A binder for this site on adenylate kinase, from an unclassified member of the Chloroflexota, faces a surface rich in arginine and lysine but interrupted by acidic groups and nonpolar patches. It must cover hydrocarbon without leaving nearby charges or backbone groups short of partners. All structures and changes in binding described here come from computation, not from experiment.

Target sequence: MGDIIFMGPPGSGKGTQAQKLVRENGWVQLSTGDLFRSHIEAATELGKRVKPILDAGTYVPDDITVEMVRQRLRDIPKETRIVFDGFPRTIDQAKAIDRLLSEVGRGLDGVIYLDVPRNELIARVITRGKREGRSDDTARVIVKRLDVYEQNTRPLIDHYKQRGMLREVDGTGTVEEIATRLSEAAEATWSR

The starting design, a 63-residue minibinder with three helices: MTILEKIQKIKLFFYYLNIEDDEDYDELYYLIILYEDGEANDEDYKKFEKSLEKFMKIIDKFF

Folding the sequences together gives this model.
Amino acid sequence: MGDIIFMGPPGSGKGTQAQKLVRENGWVQLSTGDLFRSHIEAATELGKRVKPILDAGTYVPDDITVEMVRQRLRDIPKETRIVFDGFPRTIDQAKAIDRLLSEVGRGLDGVIYLDVPRNELIARVITRGKREGRSDDTARVIVKRLDVYEQNTRPLIDHYKQRGMLREVDGTGTVEEIATRLSEAAEATWSR
Amino acid sequence: MTILEKIQKIKLFFYYLNIEDDEDYDELYYLIILYEDGEANDEDYKKFEKSLEKFMKIIDKFF
Repeated sequence: MGDIIFMGPPGSGKGTQAQKLVRENGWVQLSTGDLFRSHIEAATELGKRVKPILDAGTYVPDDITVEMVRQRLRDIPKETRIVFDGFPRTIDQAKAIDRLLSEVGRGLDGVIYLDVPRNELIARVITRGKREGRSDDTARVIVKRLDVYEQNTRPLIDHYKQRGMLREVDGTGTVEEIATRLSEAAEATWSR
Repeated sequence: MTILEKIQKIKLFFYYLNIEDDEDYDELYYLIILYEDGEANDEDYKKFEKSLEKFMKIIDKFF
């Protein structure tokens, strides 16, 4: 059983679904957001390197993010499936994950992409925002978020699709319906 | 720290902590985009300053 990458656009419910998937199967979620928080709060060597970079308003070099992931991988039992969340976010990170997993005798099964129609994502965020009299402005803002997300994520999707490692899962319906589809997609035989 | 510098730090915080979808921050994220697009009105700027002040207290414990 190899590891999987979990992706989805803003408003897709990706975080909720990832937590549910790992909890119900006894898998481990590897969230780079959690790694950044823990390293900064604990003032680790990596946290101390990141803090002045973020304080200066600049992006963190990918090699620091990759090293946080490498350190976390050492603590996860080899037989336990990892669900990656928030990593990779760049093509360089996508290449790095292959090397990282190989270093510890692990492999990647592929990517599960939570697919939600754009109009539904817009509707979800408008309803969540509870903004009266500003729905047109809210919609334009959400469209800009989705465009930026797609522009940044498209190269990653194409990368994994070309490798035959992409599964698109319908992200519409109830939390339980989506969770069932995601579990089925994660557990189905991965083939080239 | 200028307001633009504060916005940049918030955007980095959203990005690296993967909280773009956290609904507790929806209002701030929305206001940042209106501000950057030049579409914020006077009421939006007042809400923005309130939300920004609250958020900066949270991220200052990380920096």

Edited positions always belong to the binder. Each mutant is built from, and compared with, the best design so far, called the baseline.

The first mutant changes Y to Q at position 16, E to S at position 23 and D to L at position 26, and predicted affinity is about the same. Q16 gives up target F36 but adds a hydrogen bond to the backbone of target T58. On the second helix, S23 leaves target R128, and L26 trades a salt bridge with that arginine for packing against target R145. Gains and losses may cancel, and the baseline stays.

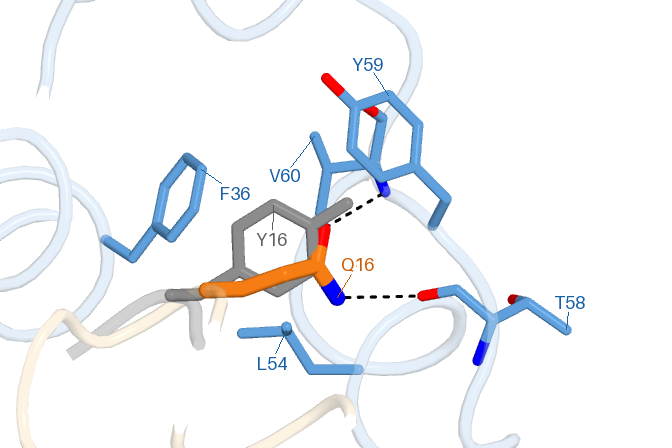
Y to Q at position 16 near target F36, L54, T58, Y59 and V60, with the old side chain gray, the new one orange and target residues blue. In every panel, a dashed line is a polar contact in that particular model; some don't hold up in repeat predictions, and the text doesn't count them.

Changing Y to N at position 15 and N to L at position 41 gives a far poorer predicted binder, with no reliable placement on the target. Y15, in the first helix, lies against target Y59 and R89, whereas loop residue N41 only grazes target R134. Loss of the aromatic ring is the likelier cause, though the edits are not separated.

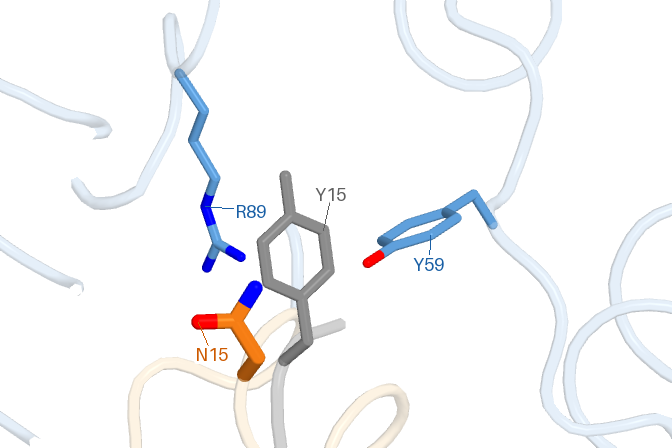
Y to N at position 15 beside target Y59 and R89.

With Y to A at position 15, N to E at position 18 and Y to R at position 30, predicted affinity decreases and the binding mode is again uncertain. Alanine removes the same ring, E18 brings a negative charge to a loop near target D85, and R30 replaces a ring resting on target R131, T138 and V141. Any of these could contribute.

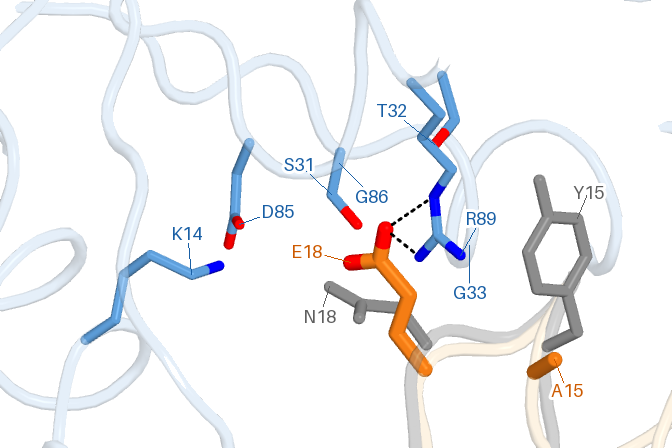
N to E at position 18 and Y to A at position 15, with target K14, D85, G86 and R89.

The pair E to F at position 39 and F to I at position 62 is predicted to be tolerated, without displacing the baseline. F39 packs against target R140, giving up a salt bridge there but also removing a like charge near target D137. The smaller I62 keeps target I40 and loses R37 and E41.

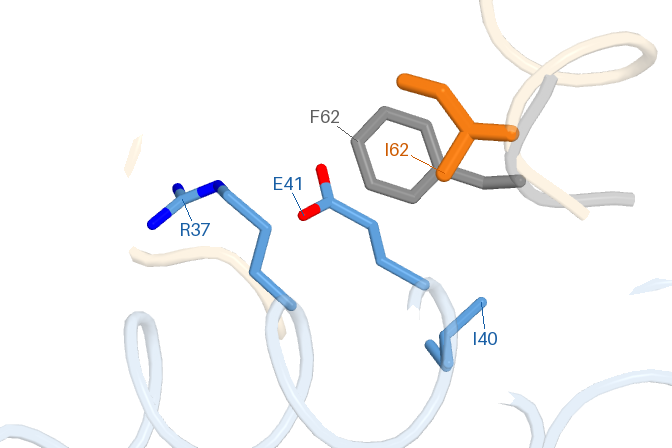
F to I at position 62 beside target R37, I40 and E41.

The modelled interaction gets weaker with L to P at position 17 and I to F at position 33, and no dependable complex emerges. L17 touches target F36 and R37 and hydrogen-bonds to R37 through its backbone. Proline, lacking an amide hydrogen, may distort this end of the first helix, while F33 may crowd target V141.

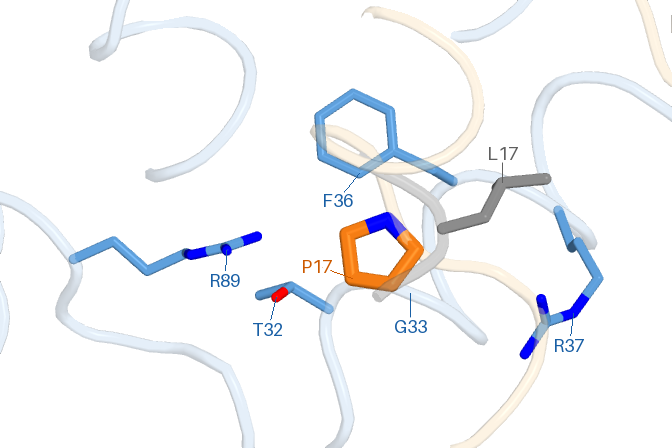
L to P at position 17, laid onto the earlier design's pose, with target G33, F36 and R37.

The mutant with L to S at position 12 and Y to E at position 29 is a better predicted binder and becomes the baseline. Where Y29 only packs against target R145, E29 also forms a salt bridge, a plausible source of the gain. S12 keeps target G57 but loses L54, T58 and Y59, so the leucine's broader contact appears dispensable.

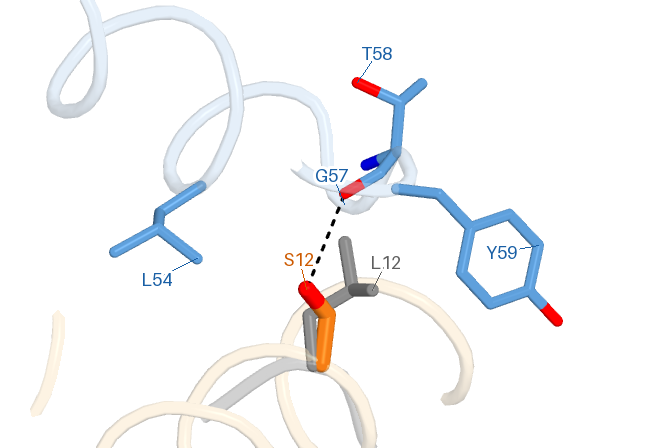
L to S at position 12 beside target L54, G57, T58 and Y59.

Combining Q to T at position 8, K to Y at position 9, Y to D at position 15 and D to W at position 21 is predicted to be severely damaging. The complex cannot be placed with confidence. Q8 and D21 make only marginal contact in the baseline, so suspicion falls on losing the K9 salt bridge to target D55 and the Y15 ring against target R89.

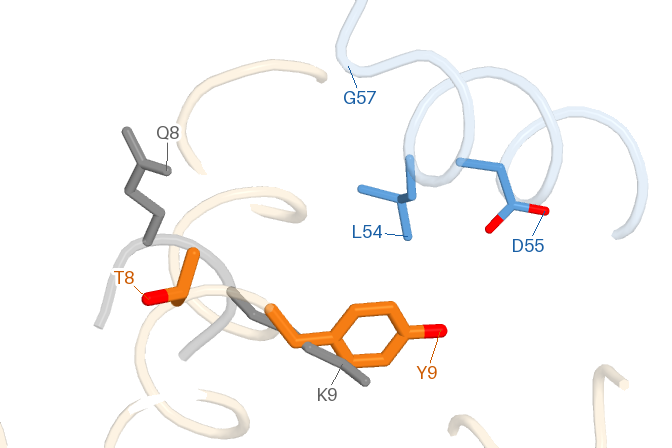
K to Y at position 9 and Q to T at position 8, with target L54, D55 and G57.

Q to L at position 8 with F to Y at position 62 leaves predicted affinity essentially unchanged, and neither edit is kept. Residue 8 skims target G57 either way. Y62 withdraws from target R37 and I40, perhaps offset by new contacts elsewhere, including a salt bridge from binder E36 to target K144.

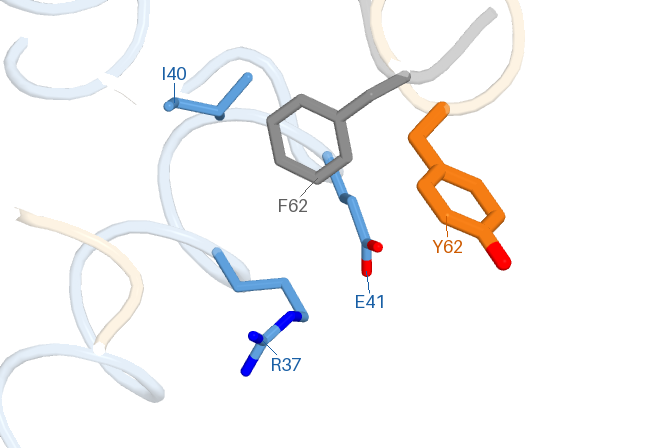
F to Y at position 62 beside target R37, I40 and E41.

A mutant carrying Y to W at position 30 and D to L at position 44 is expected to be a weaker binder. W30 retains target D137 and V141 but loses R131, T138 and the hydrogen bond to R134. L44 cannot reproduce the aspartate's salt bridge to R134, and binder E27 parts from target R131. These arginines lose polar partners with no evident compensation.

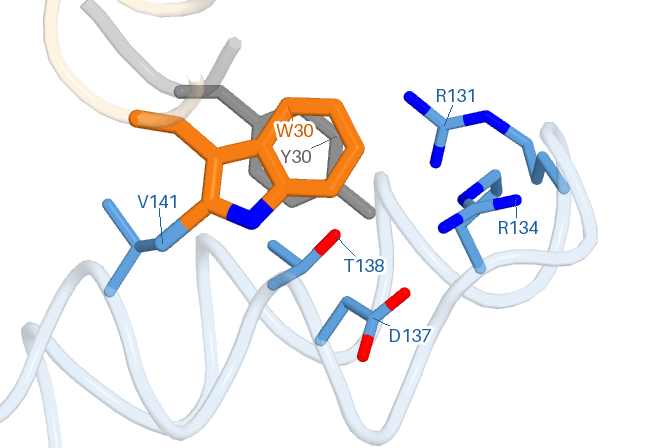
Y to W at position 30 among target R131, R134, D137, T138 and V141.

With Q to R at position 8, K to R at position 9, Y to V at position 16 and F to E at position 63, the modelled interaction holds steady and the baseline stands. R9 preserves the salt bridge to target D55, though near the like charge of K51. V16 still covers target F36, L54 and V60, without the hydrogen bond. E63 largely leaves the interface, while binder F13 moves against target K51 and L54, possibly substituting for the lost ring.

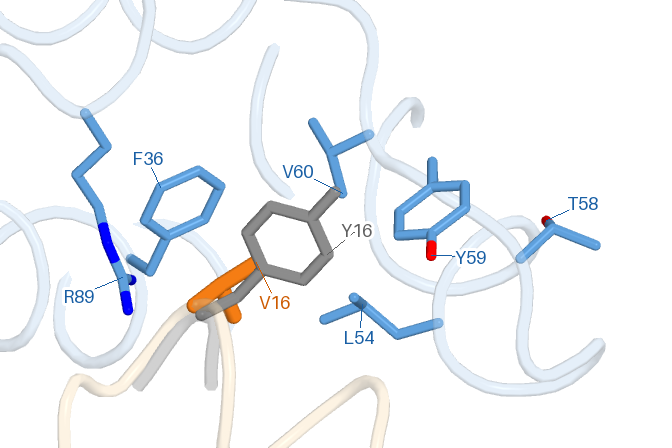
Y to V at position 16 with target F36, L54 and V60.

Predicted affinity increases with L to M at position 17, D to F at position 26 and Y to R at position 30, and all three are carried forward. F26 exchanges a salt bridge to target R145 for packing across V125, T138, V141, I142 and R145, a largely nonpolar surface suited to a ring. R30 pairs with target D137, and M17 keeps the leucine's contacts. These gains apparently outweigh salt bridges lost to target R131, R134 and K144. R30 also appears in an earlier, poorer mutant, so its companions evidently matter.

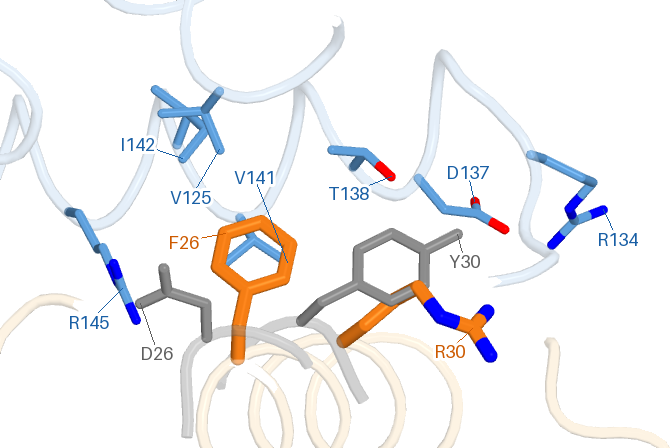
Y to R at position 30 and D to F at position 26, with target V125, D137, V141, I142 and R145.

Y to Q at position 16 together with I to E at position 19 is predicted to be advantageous, giving a new baseline. Q16 loses packing on target F36 and V60 but hydrogen-bonds to the backbone of both T58 and V60. In the adjoining loop, E19 turns a glancing contact with target R37 into a salt bridge. Since Q16 earlier belongs to a neutral mutant, E19 may matter more, although the backgrounds differ.

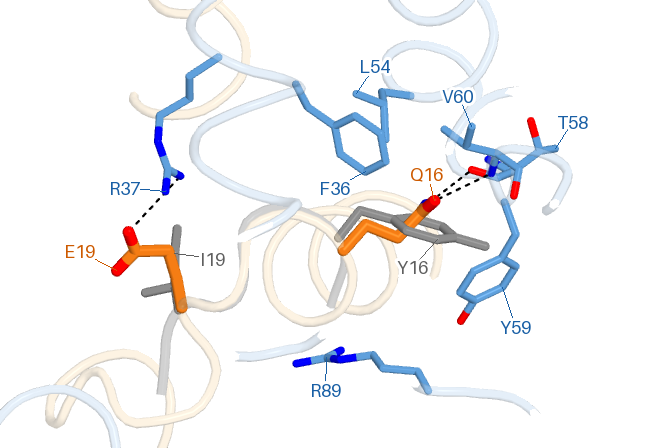
Y to Q at position 16 and I to E at position 19, with target F36, R37, T58 and V60.

The modelled interaction gets stronger with Q to K at position 8, I to V at position 10, K to D at position 57 and F to L at position 63, and this mutant becomes the baseline. L63 keeps target K51, L54 and D55 and also reaches I40, suggesting that leucine fits this patch well. K8 packs against target G57 in place of a hydrogen bond. Binder residues 10 and 57 have no persistent target contact, so the interface does not explain any effect they have.

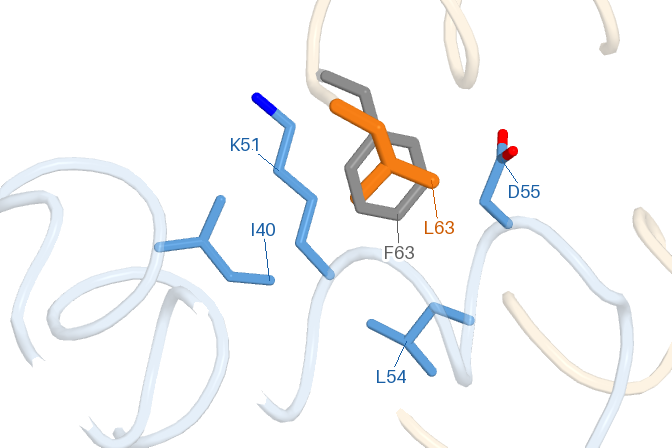
F to L at position 63 among target I40, K51, L54 and D55.

A much poorer predicted binder results from F to L at position 13, Y to W at position 15, E to D at position 19 and F to L at position 26. Each edit retains its chemical class, yet no trustworthy binding mode is found. The leucines offer less surface to target L54 and the V141 patch, D19 has less reach toward target R37, and W15 may be too bulky beside target Y59 and R89.

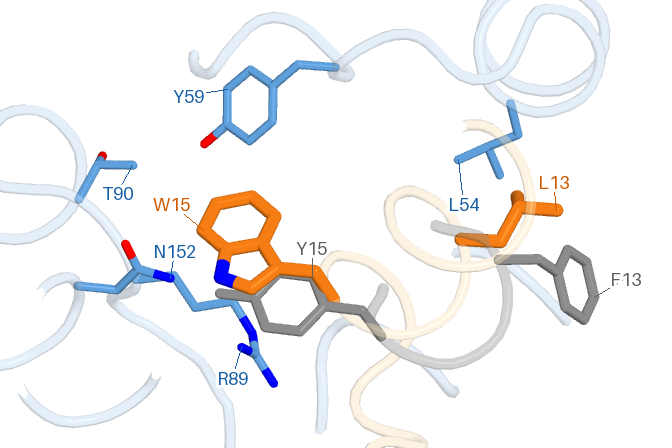
Y to W at position 15 and F to L at position 13, with target L54, Y59 and R89.

Predicted affinity decreases sharply with N to T at position 18, E to R at position 23 and F to Q at position 62. T18 loses the asparagine's hydrogen bonds to target S31 and R89. R23 replaces a salt bridge to target R128 with like-charge proximity, and Q62 only brushes target R37 and I40. Earlier neutral mutants also shed contacts at positions 23 and 62, which points toward the lost hydrogen bonds or the new repulsion.

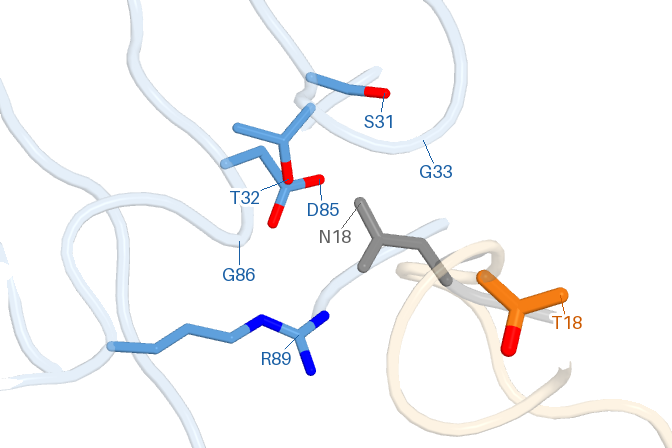
N to T at position 18 near target S31, D85 and R89.

The mutant with K to L at position 9, M to N at position 17 and R to E at position 30 is expected to be a far weaker binder. L9 keeps its packing but loses the salt bridge to target D55. N17 leaves target F36 and R37 for G33. E30 hydrogen-bonds to target T138 but cannot pair with the acidic D137. New polar contacts from binder N18 and E20 apparently fail to compensate.

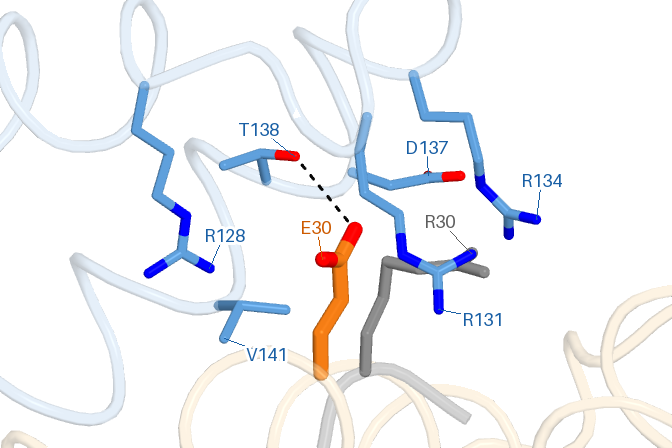
R to E at position 30 with target D137, T138 and V141.

The best design overall is the baseline established by K8, V10, D57 and L63, which also inherits S12, Q16, M17, E19, F26, E29 and R30. It is a far better predicted binder than the start, with a confidently modelled interface.

Final sequence: MTILEKIKKVKSFFYQMNEEDDEDYFELERLIILYEDGEANDEDYKKFEKSLEKFMDIIDKFL

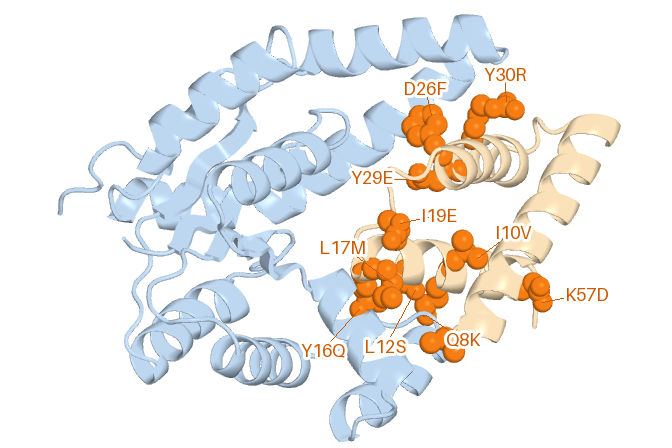
The whole final complex, with the target pale blue, the binder pale orange and side chains that differ from the start as orange spheres.

The predictions favor nonpolar contacts bordered by matched charges, although grouped edits leave individual contributions uncertain. On the first helix, they favor Y15 against target Y59 and R89, leucine or methionine at 17 against target F36 and R37, and a basic residue at 9 for target D55. Position 12 can be small, and position 16 accepts several side chains, with glutamine bonding to the target backbone. In the loop, N18 suits target S31 and R89, and E19 suits target R37. The second helix is best served by F26 on the patch around target V141, E29 for target R145 and R30 for target D137. Leucine fits position 63, while positions 8 and 62 allow some variation.

The predictions argue against replacing Y15 or N18, since every such mutant fares worse, and against proline or asparagine at 17. They also disfavor placing a positive charge beside target R128 or a negative one beside target D137 at position 30, and removing polar partners from the target's arginines without gaining contacts in return.